User: A tyrosine sits at the start of a helix in this site on RaiA, the ribosome-associated translation inhibitor from Betaproteobacteria. How does a 64-residue minibinder meet it?

Target: MNLSISAHHVNVTEAIESYLRNKMNRIARHFEHSIDINIILSISKHEHKAEAKLHFYGRDLFCESVELNLYKAIDDLVIKADRKILKLKNQVKRYSTESIRRRQVATEPA

Starting binder: SPPRHEIDIPLDEFFSMSAPELMRALMEAAGIESEEFDITIVLEDVERDGEKFMRVISTFRPLN

Backbone model:
């Protein structure tokens, strides 16, 4: 997992980076392949926001979270990212299974 | 230059605060009652007596 963290209008401290890295490691456990993750945090007068761009299987996935506090913004972002990645993994799995079944039928004499 | 104000918030509390709660805490520490301003925030990790805090350093500027 290659993780990059930045922020708008504030700086990223070790405490923030450590919490994010710990939570994002959960996503990395789903895969045998490396994944690139770029996160942008926003802390402002009005909201806590977390955005993620993930690069996996040659595709870019995007998610964002606007929540009541930083714990919830980060935790919700992780849930959304996990769901998007699992969906892509299941699509790849179904395609491979269907392709194998079709090939077996096509090569056997009727 | 605008005066800087700082508060130390227990780390768990900082992560649990909403944006309005954080803003109210920063305004109170600076003695600011009007919401007609811009704010600049800088964060710093601080540890005291084995407990971790987020130091929130704020600068308030009047809106123009």

Reply: That tyrosine, target Y71, hydrogen-bonds to binder D12 and joins target I16, Y19 and L70 around binder F15. The binder's second helix faces the target's K45 loop, and its second strand runs past target V10, N11 and T13. All structures and binding effects here are computed, and only experiments could confirm them.

User: Binder D45, on the second strand, hydrogen-bonds to target T13 and the backbone of E14 and A15. Is D45->E predicted to bind better, worse or the same?

Reply: Far worse, so the starting binder remains the working design. No reliable pose emerges. Aspartate probably caps the exposed backbone at the start of the target helix, and glutamate's extra carbon would misplace the charge.

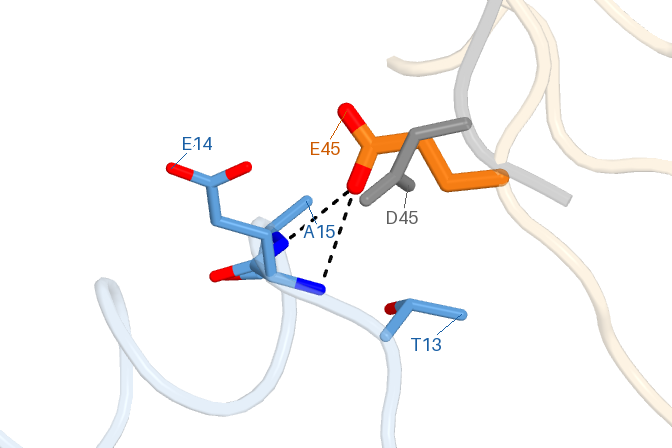
D45->E beside target T13, E14 and A15, with the old side chain gray, the new one orange and target residues blue. Throughout, dashed lines are the polar contacts of just the one model drawn; the text follows the consensus of the predictions, so the two can differ.

User: Binder M17 and L43 make backbone hydrogen bonds to target H48 and N11, respectively. Would you expect M17->Y with L43->Q to help engagement?

Reply: No, the pair should hinder it severely. The binder cannot be placed with confidence. A polar glutamine may sit badly near hydrophobic target V10, but either mutation could be responsible.

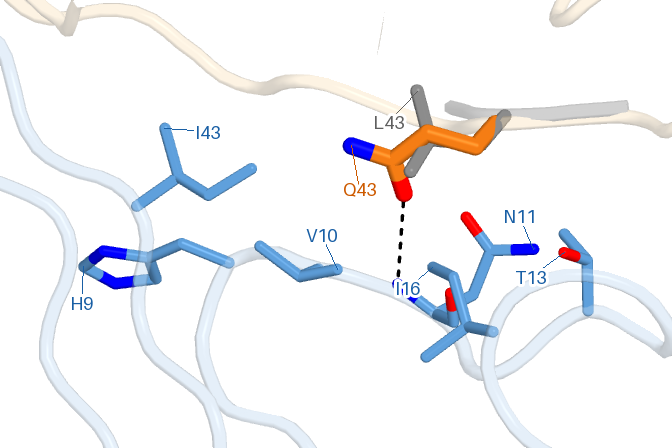
L43->Q among target H9, V10, N11, T13, I16 and I43.

User: Binder M23, in the second helix, rests against target K45, while binder V42, on the second strand, grazes target N11. True or false: M23->Y with V42->F would boost affinity.

Reply: True, predicted affinity goes up, and both enter the working design. Y23 lies against target S44 and K45, and F42 against target N11, although binder F37 loses its backbone hydrogen bond to target K45. The broad rings plausibly cover these loops better, but their contributions cannot be separated.

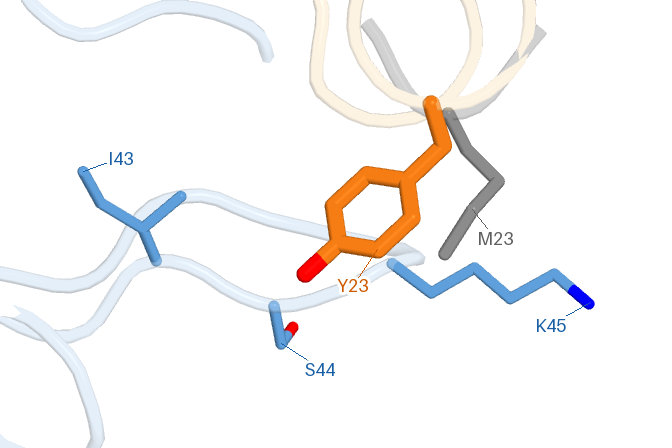
M23->Y beside target I43, S44 and K45.

User: Binder F42 now covers target N11, and binder L43 touches target V10 while keeping its backbone bond. Should F42->M with L43->V count as a gain-of-binding variant?

Reply: No, it is predicted to lose heavily. M42 hardly reaches target N11, while V43 keeps the bond and touches target V10, N11 and T13. Losing the ring, shortening the leucine or both may spoil the fit.

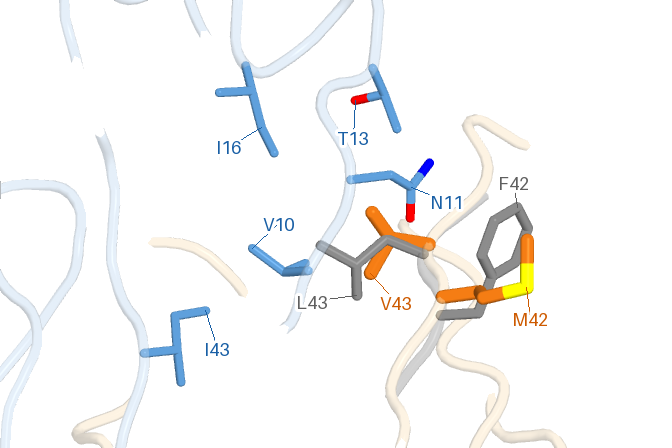
L43->V and F42->M with target V10, N11, T13, I16 and I43.

User: Binder F15, in the first helix, nestles among target I16, Y19, L70 and Y71, bonding backbone to backbone with the last two. What does F15->I do to affinity?

Reply: It sharply reduces predicted affinity, leaving no dependable pose. Isoleucine branches close to the backbone and probably cannot fill the space that the flat ring occupies.

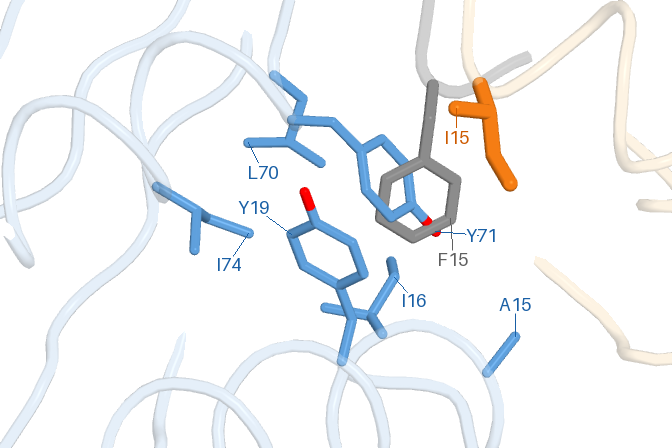
F15->I among target A15, I16, Y19, L70, Y71 and I74.

User: Binder S18, in the loop between the helices, only brushes target H48, L68 and N69. Is S18->R better, worse or the same for binding?

Reply: Better in the prediction, so R18 joins the working design. It lies against target L68, perhaps using the long hydrocarbon part of its side chain. Binder S16, A19 and I41 gain contact with target Y71, H48 and I43, respectively. That closer fit seems to outweigh the loss of backbone hydrogen bonds from binder M17 and A19 to target H48.

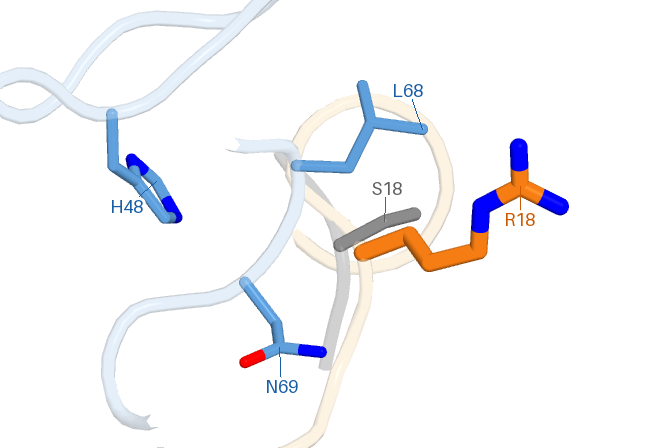
S18->R near target H48, L68 and N69.

User: Binder A19 opens the second helix, touching target H46, E47 and H48 and sharing a backbone hydrogen bond with L68. Would you expect A19->S to help?

Reply: No, it should hinder engagement. Serine adds hydrogen bonds to target H48 and the backbone of S44, E47 and H48, but binder S16 loses its contact with target Y71. The new bonds may not repay the cost of stripping water from a hydroxyl.

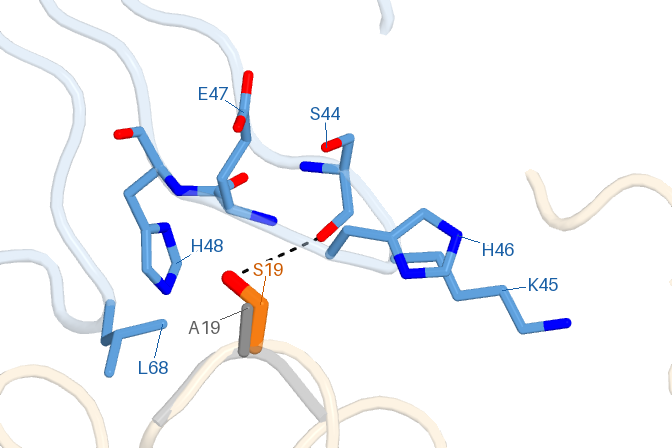
A19->S with target S44 through H48 and L68.

User: Back to binder F15, in its pocket of target I16, Y19, L70 and Y71. True or false: F15->Y would boost affinity.

Reply: False; computed affinity falls steeply. Tyrosine hydrogen-bonds to the backbone of target A15 and I16 but no longer rests against Y19. Making room for the hydroxyl probably shifts the ring from its preferred seat.

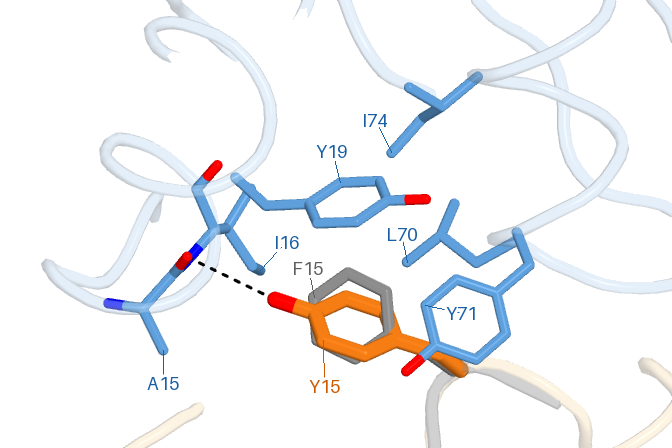
F15->Y among target A15, I16, Y19, L70, Y71 and I74.

User: Binder Y23 lies against target S44 and K45. What does Y23->D do to affinity?

Reply: It greatly reduces expected affinity, and no trustworthy pose remains. An acid near a lysine might look attractive, but this position seems to need a larger side chain that can lie along the loop.

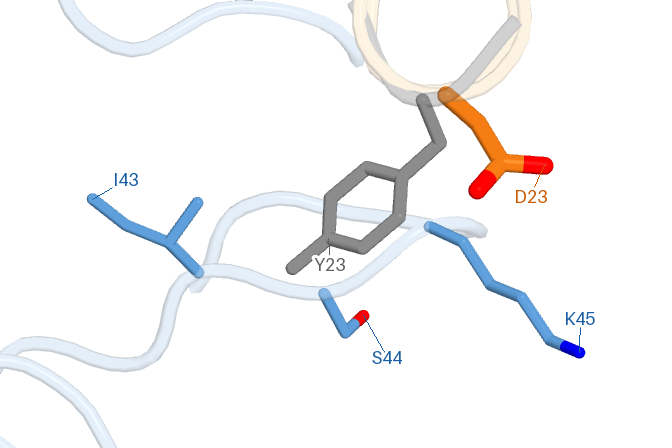
Y23->D beside target I43, S44 and K45.

User: Binder S16 touches target Y71, and binder L43 meets target V10 and N11. Is S16->H with L43->Q a gain-of-binding variant?

Reply: No, the predicted loss is large, and the binder's placement is uncertain. Both rounds containing L43->Q fare badly, which casts suspicion on a polar residue there, though neither tests it alone.

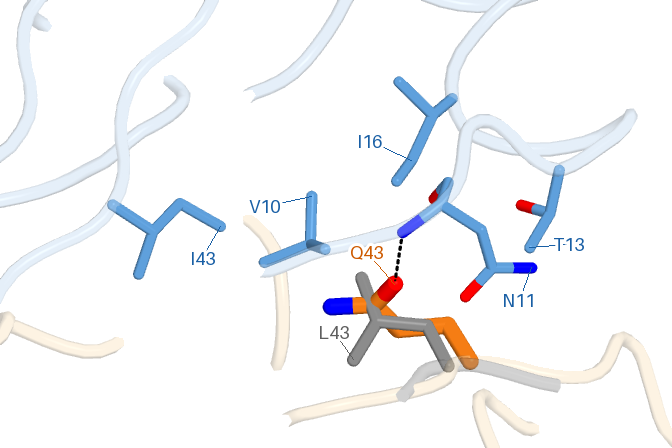
L43->Q among target V10, N11, T13, I16 and I43.

User: Binder F14, in the first helix, skims target I43 and L70, while binder F42 covers target N11. Is F14->L with F42->E better, worse or the same?

Reply: Worse for predicted binding. L14 has no lasting target contact, E42 scarcely meets target N11, and binder D45 stops resting against target A15. Removing either ring could account for the decline.

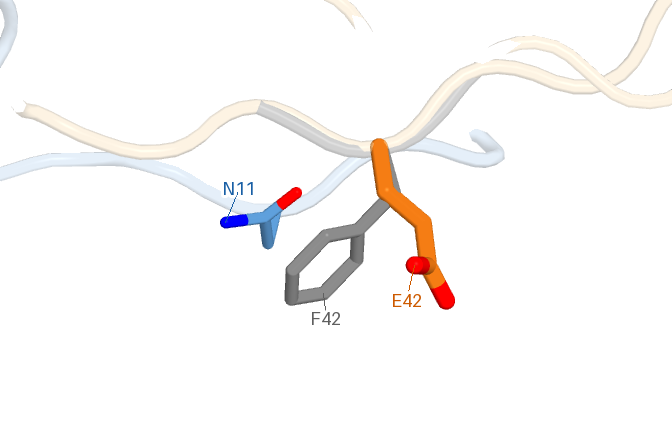
F42->E beside target N11.

User: Binder P20, early in the second helix, lightly touches target K45, H46 and L68. Would you expect P20->Y to help engagement?

Reply: No, it should hinder it greatly. Y20 gains a backbone hydrogen bond with target K45, but binder S16 and I41 lose their contacts with target Y71 and I43. Proline's rigid ring may set the start of the helix and so position other residues.

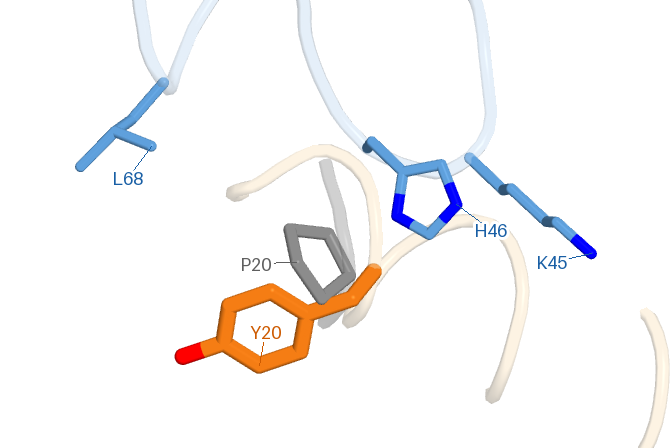
P20->Y near target K45, H46 and L68.

User: Binder E35 sits in a loop, just within reach of target K45. True or false: E35->D would boost affinity.

Reply: False; predicted affinity stays about level, and the working design keeps E35. D35 has the same glancing contact and charge, so length probably matters little at this edge of the interface.

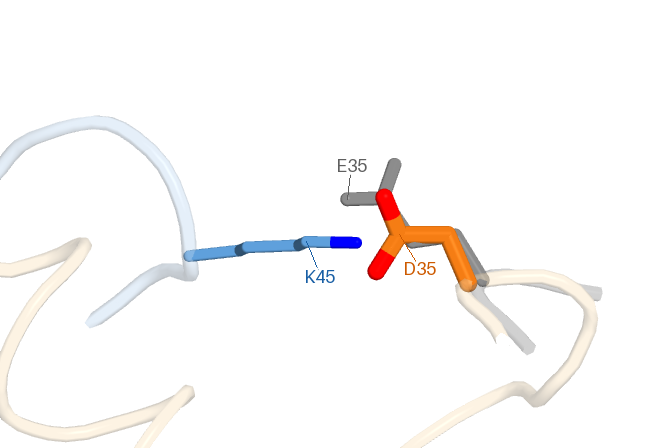
E35->D near target K45.

User: Binder D12 leans on target Y71 and hydrogen-bonds to it, while binder E44 grazes target T13. Should D12->L with E44->V count as a gain?

Reply: No, modelled binding drops a long way. L12 loses the hydrogen bond and most of its contact with target Y71, while V44 still only grazes target T13. The missing bond is the likelier cause, though the mutations are not tested separately.

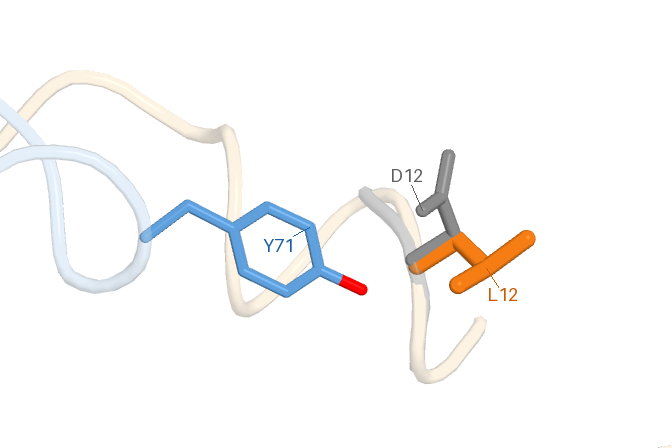
D12->L beside target Y71.

User: Binder F14 skims target I43 and L70, and binder S16 rests on target Y71. What does F14->L with S16->E do to affinity?

Reply: It cuts predicted affinity sharply. E16 still meets target Y71, but L14 makes no persistent contact and binder I41 loses target I43. Both rounds containing F14->L decline, so that ring may support the binder's shape, although each includes another mutation.

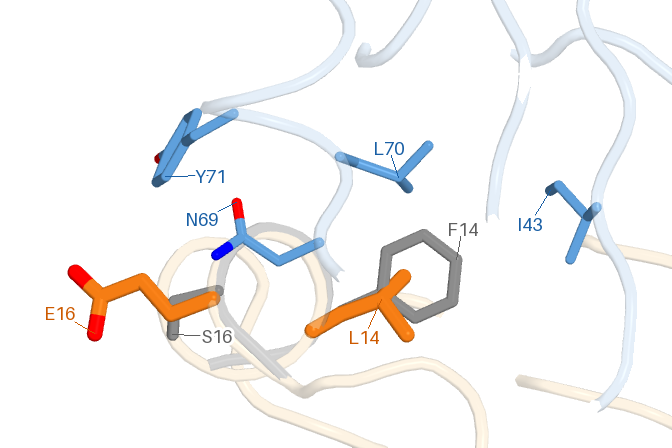
S16->E and F14->L with target I43, N69, L70 and Y71.

User: Binder P20 has only those faint contacts with target K45, H46 and L68. Is P20->V better, worse or the same?

Reply: Far worse, by prediction. Valine just brushes target K45, and binder S16 and I41 lose the same contacts as with P20->Y. Similar damage from such different replacements suggests that proline's backbone constraint is what matters.

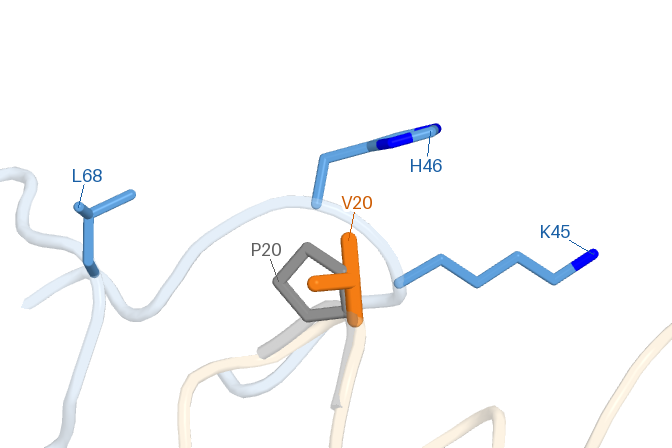
P20->V near target K45, H46 and L68.

User: Binder A19 is tucked against target H46, E47 and H48. Would you expect A19->H to help?

Reply: No, it should hinder engagement badly. Histidine touches target K45 through H48 and L68, and hydrogen-bonds to the backbone of K45 and H46. These contacts alone do not explain the loss. Taken with serine, they suggest a tight spot where polarity is costly and added bulk costlier still.

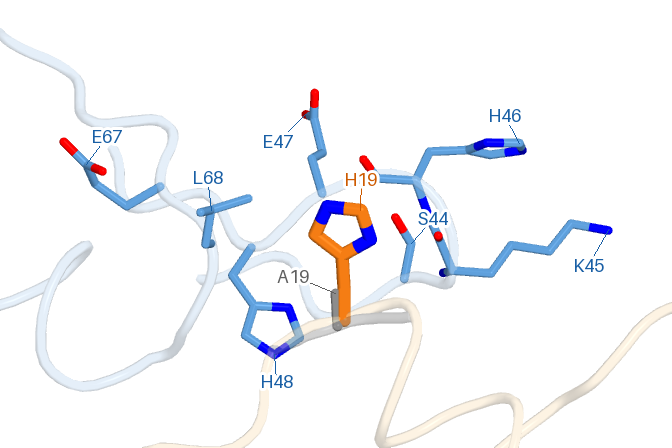
A19->H with target S44 through H48, E67 and L68.

User: Binder F15 fills the pocket beside target Y71, and binder L43 lies on target V10. True or false: F15->N with L43->Y would boost affinity.

Reply: False; expected affinity plunges, with no credible pose. A small polar asparagine probably suits the hydrophobic pocket poorly, and tyrosine may also crowd the strand contact.

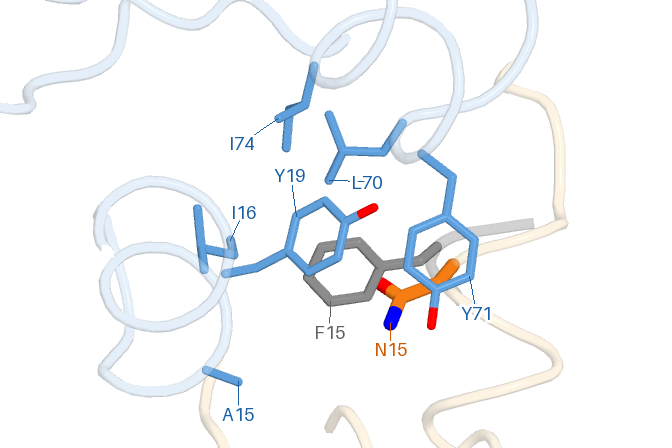
F15->N, overlaid on the earlier design's pose, among target A15, I16, Y19, L70, Y71 and I74.

User: Binder F15 spans target I16 and Y19 on one helix and L70 and Y71 on another. Is F15->L a gain-of-binding variant?

Reply: No, it loses predicted binding, though less than isoleucine or tyrosine does. Leucine keeps the contacts and backbone bonds with target L70 and Y71 but gives up I16 and Y19. It seems to have suitable chemistry without the reach to bridge both helices.

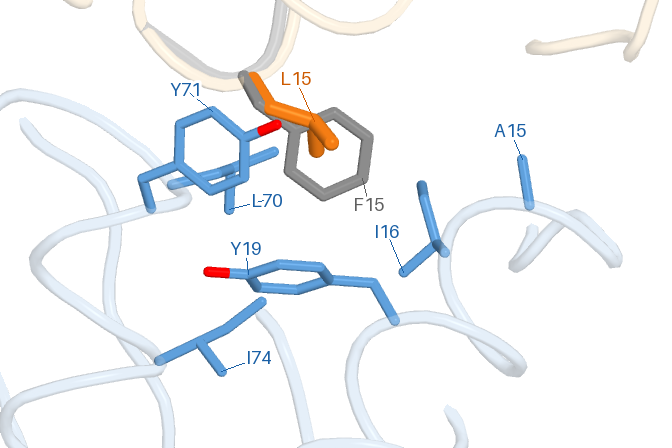
F15->L among target A15, I16, Y19, L70, Y71 and I74.

User: Which design comes out best overall?

Reply: The working design carrying M23->Y, V42->F and S18->R. It is predicted to bind far better than the start, with a confidently modelled interface.

Final binder: SPPRHEIDIPLDEFFSMRAPELYRALMEAAGIESEEFDITIFLEDVERDGEKFMRVISTFRPLN

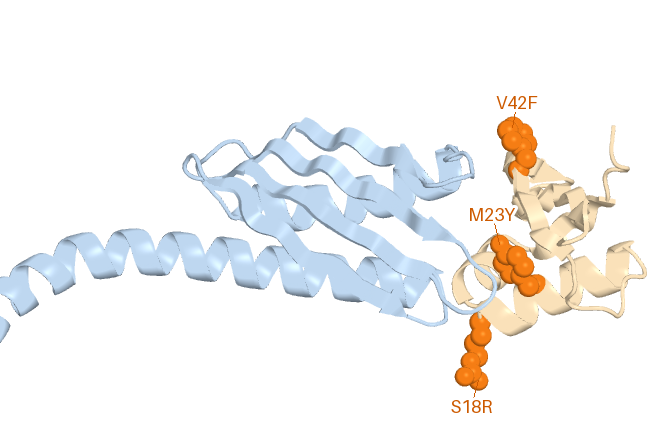
The whole final complex, with the target pale blue, the binder pale orange and side chains that differ from the start as orange spheres.

User: What does this target want from a binder?

Reply: The predictions favor phenylalanine at binder position 15, bridging the hydrophobic faces of two target helices, and a short aspartate at 45, bonding to target T13 and the backbone just beyond it. Against the target's K45 loop they favor a small alanine at binder position 19, a rigid proline at 20 and a broad side chain such as tyrosine at 23. Arginine at 18 adds contact with target L68. Paired mutations give less certain support for a hydrogen-bonding partner for target Y71 at binder position 12, aromatic rings at 14 and 42, and leucine at 43.

They argue against reshaping binder F15, lengthening D45, adding polarity or bulk at A19, replacing P20 or putting a short acid at 23. Extra hydrogen bonds alone are a poor guide here, since predicted binding falls when they come at the expense of close packing elsewhere.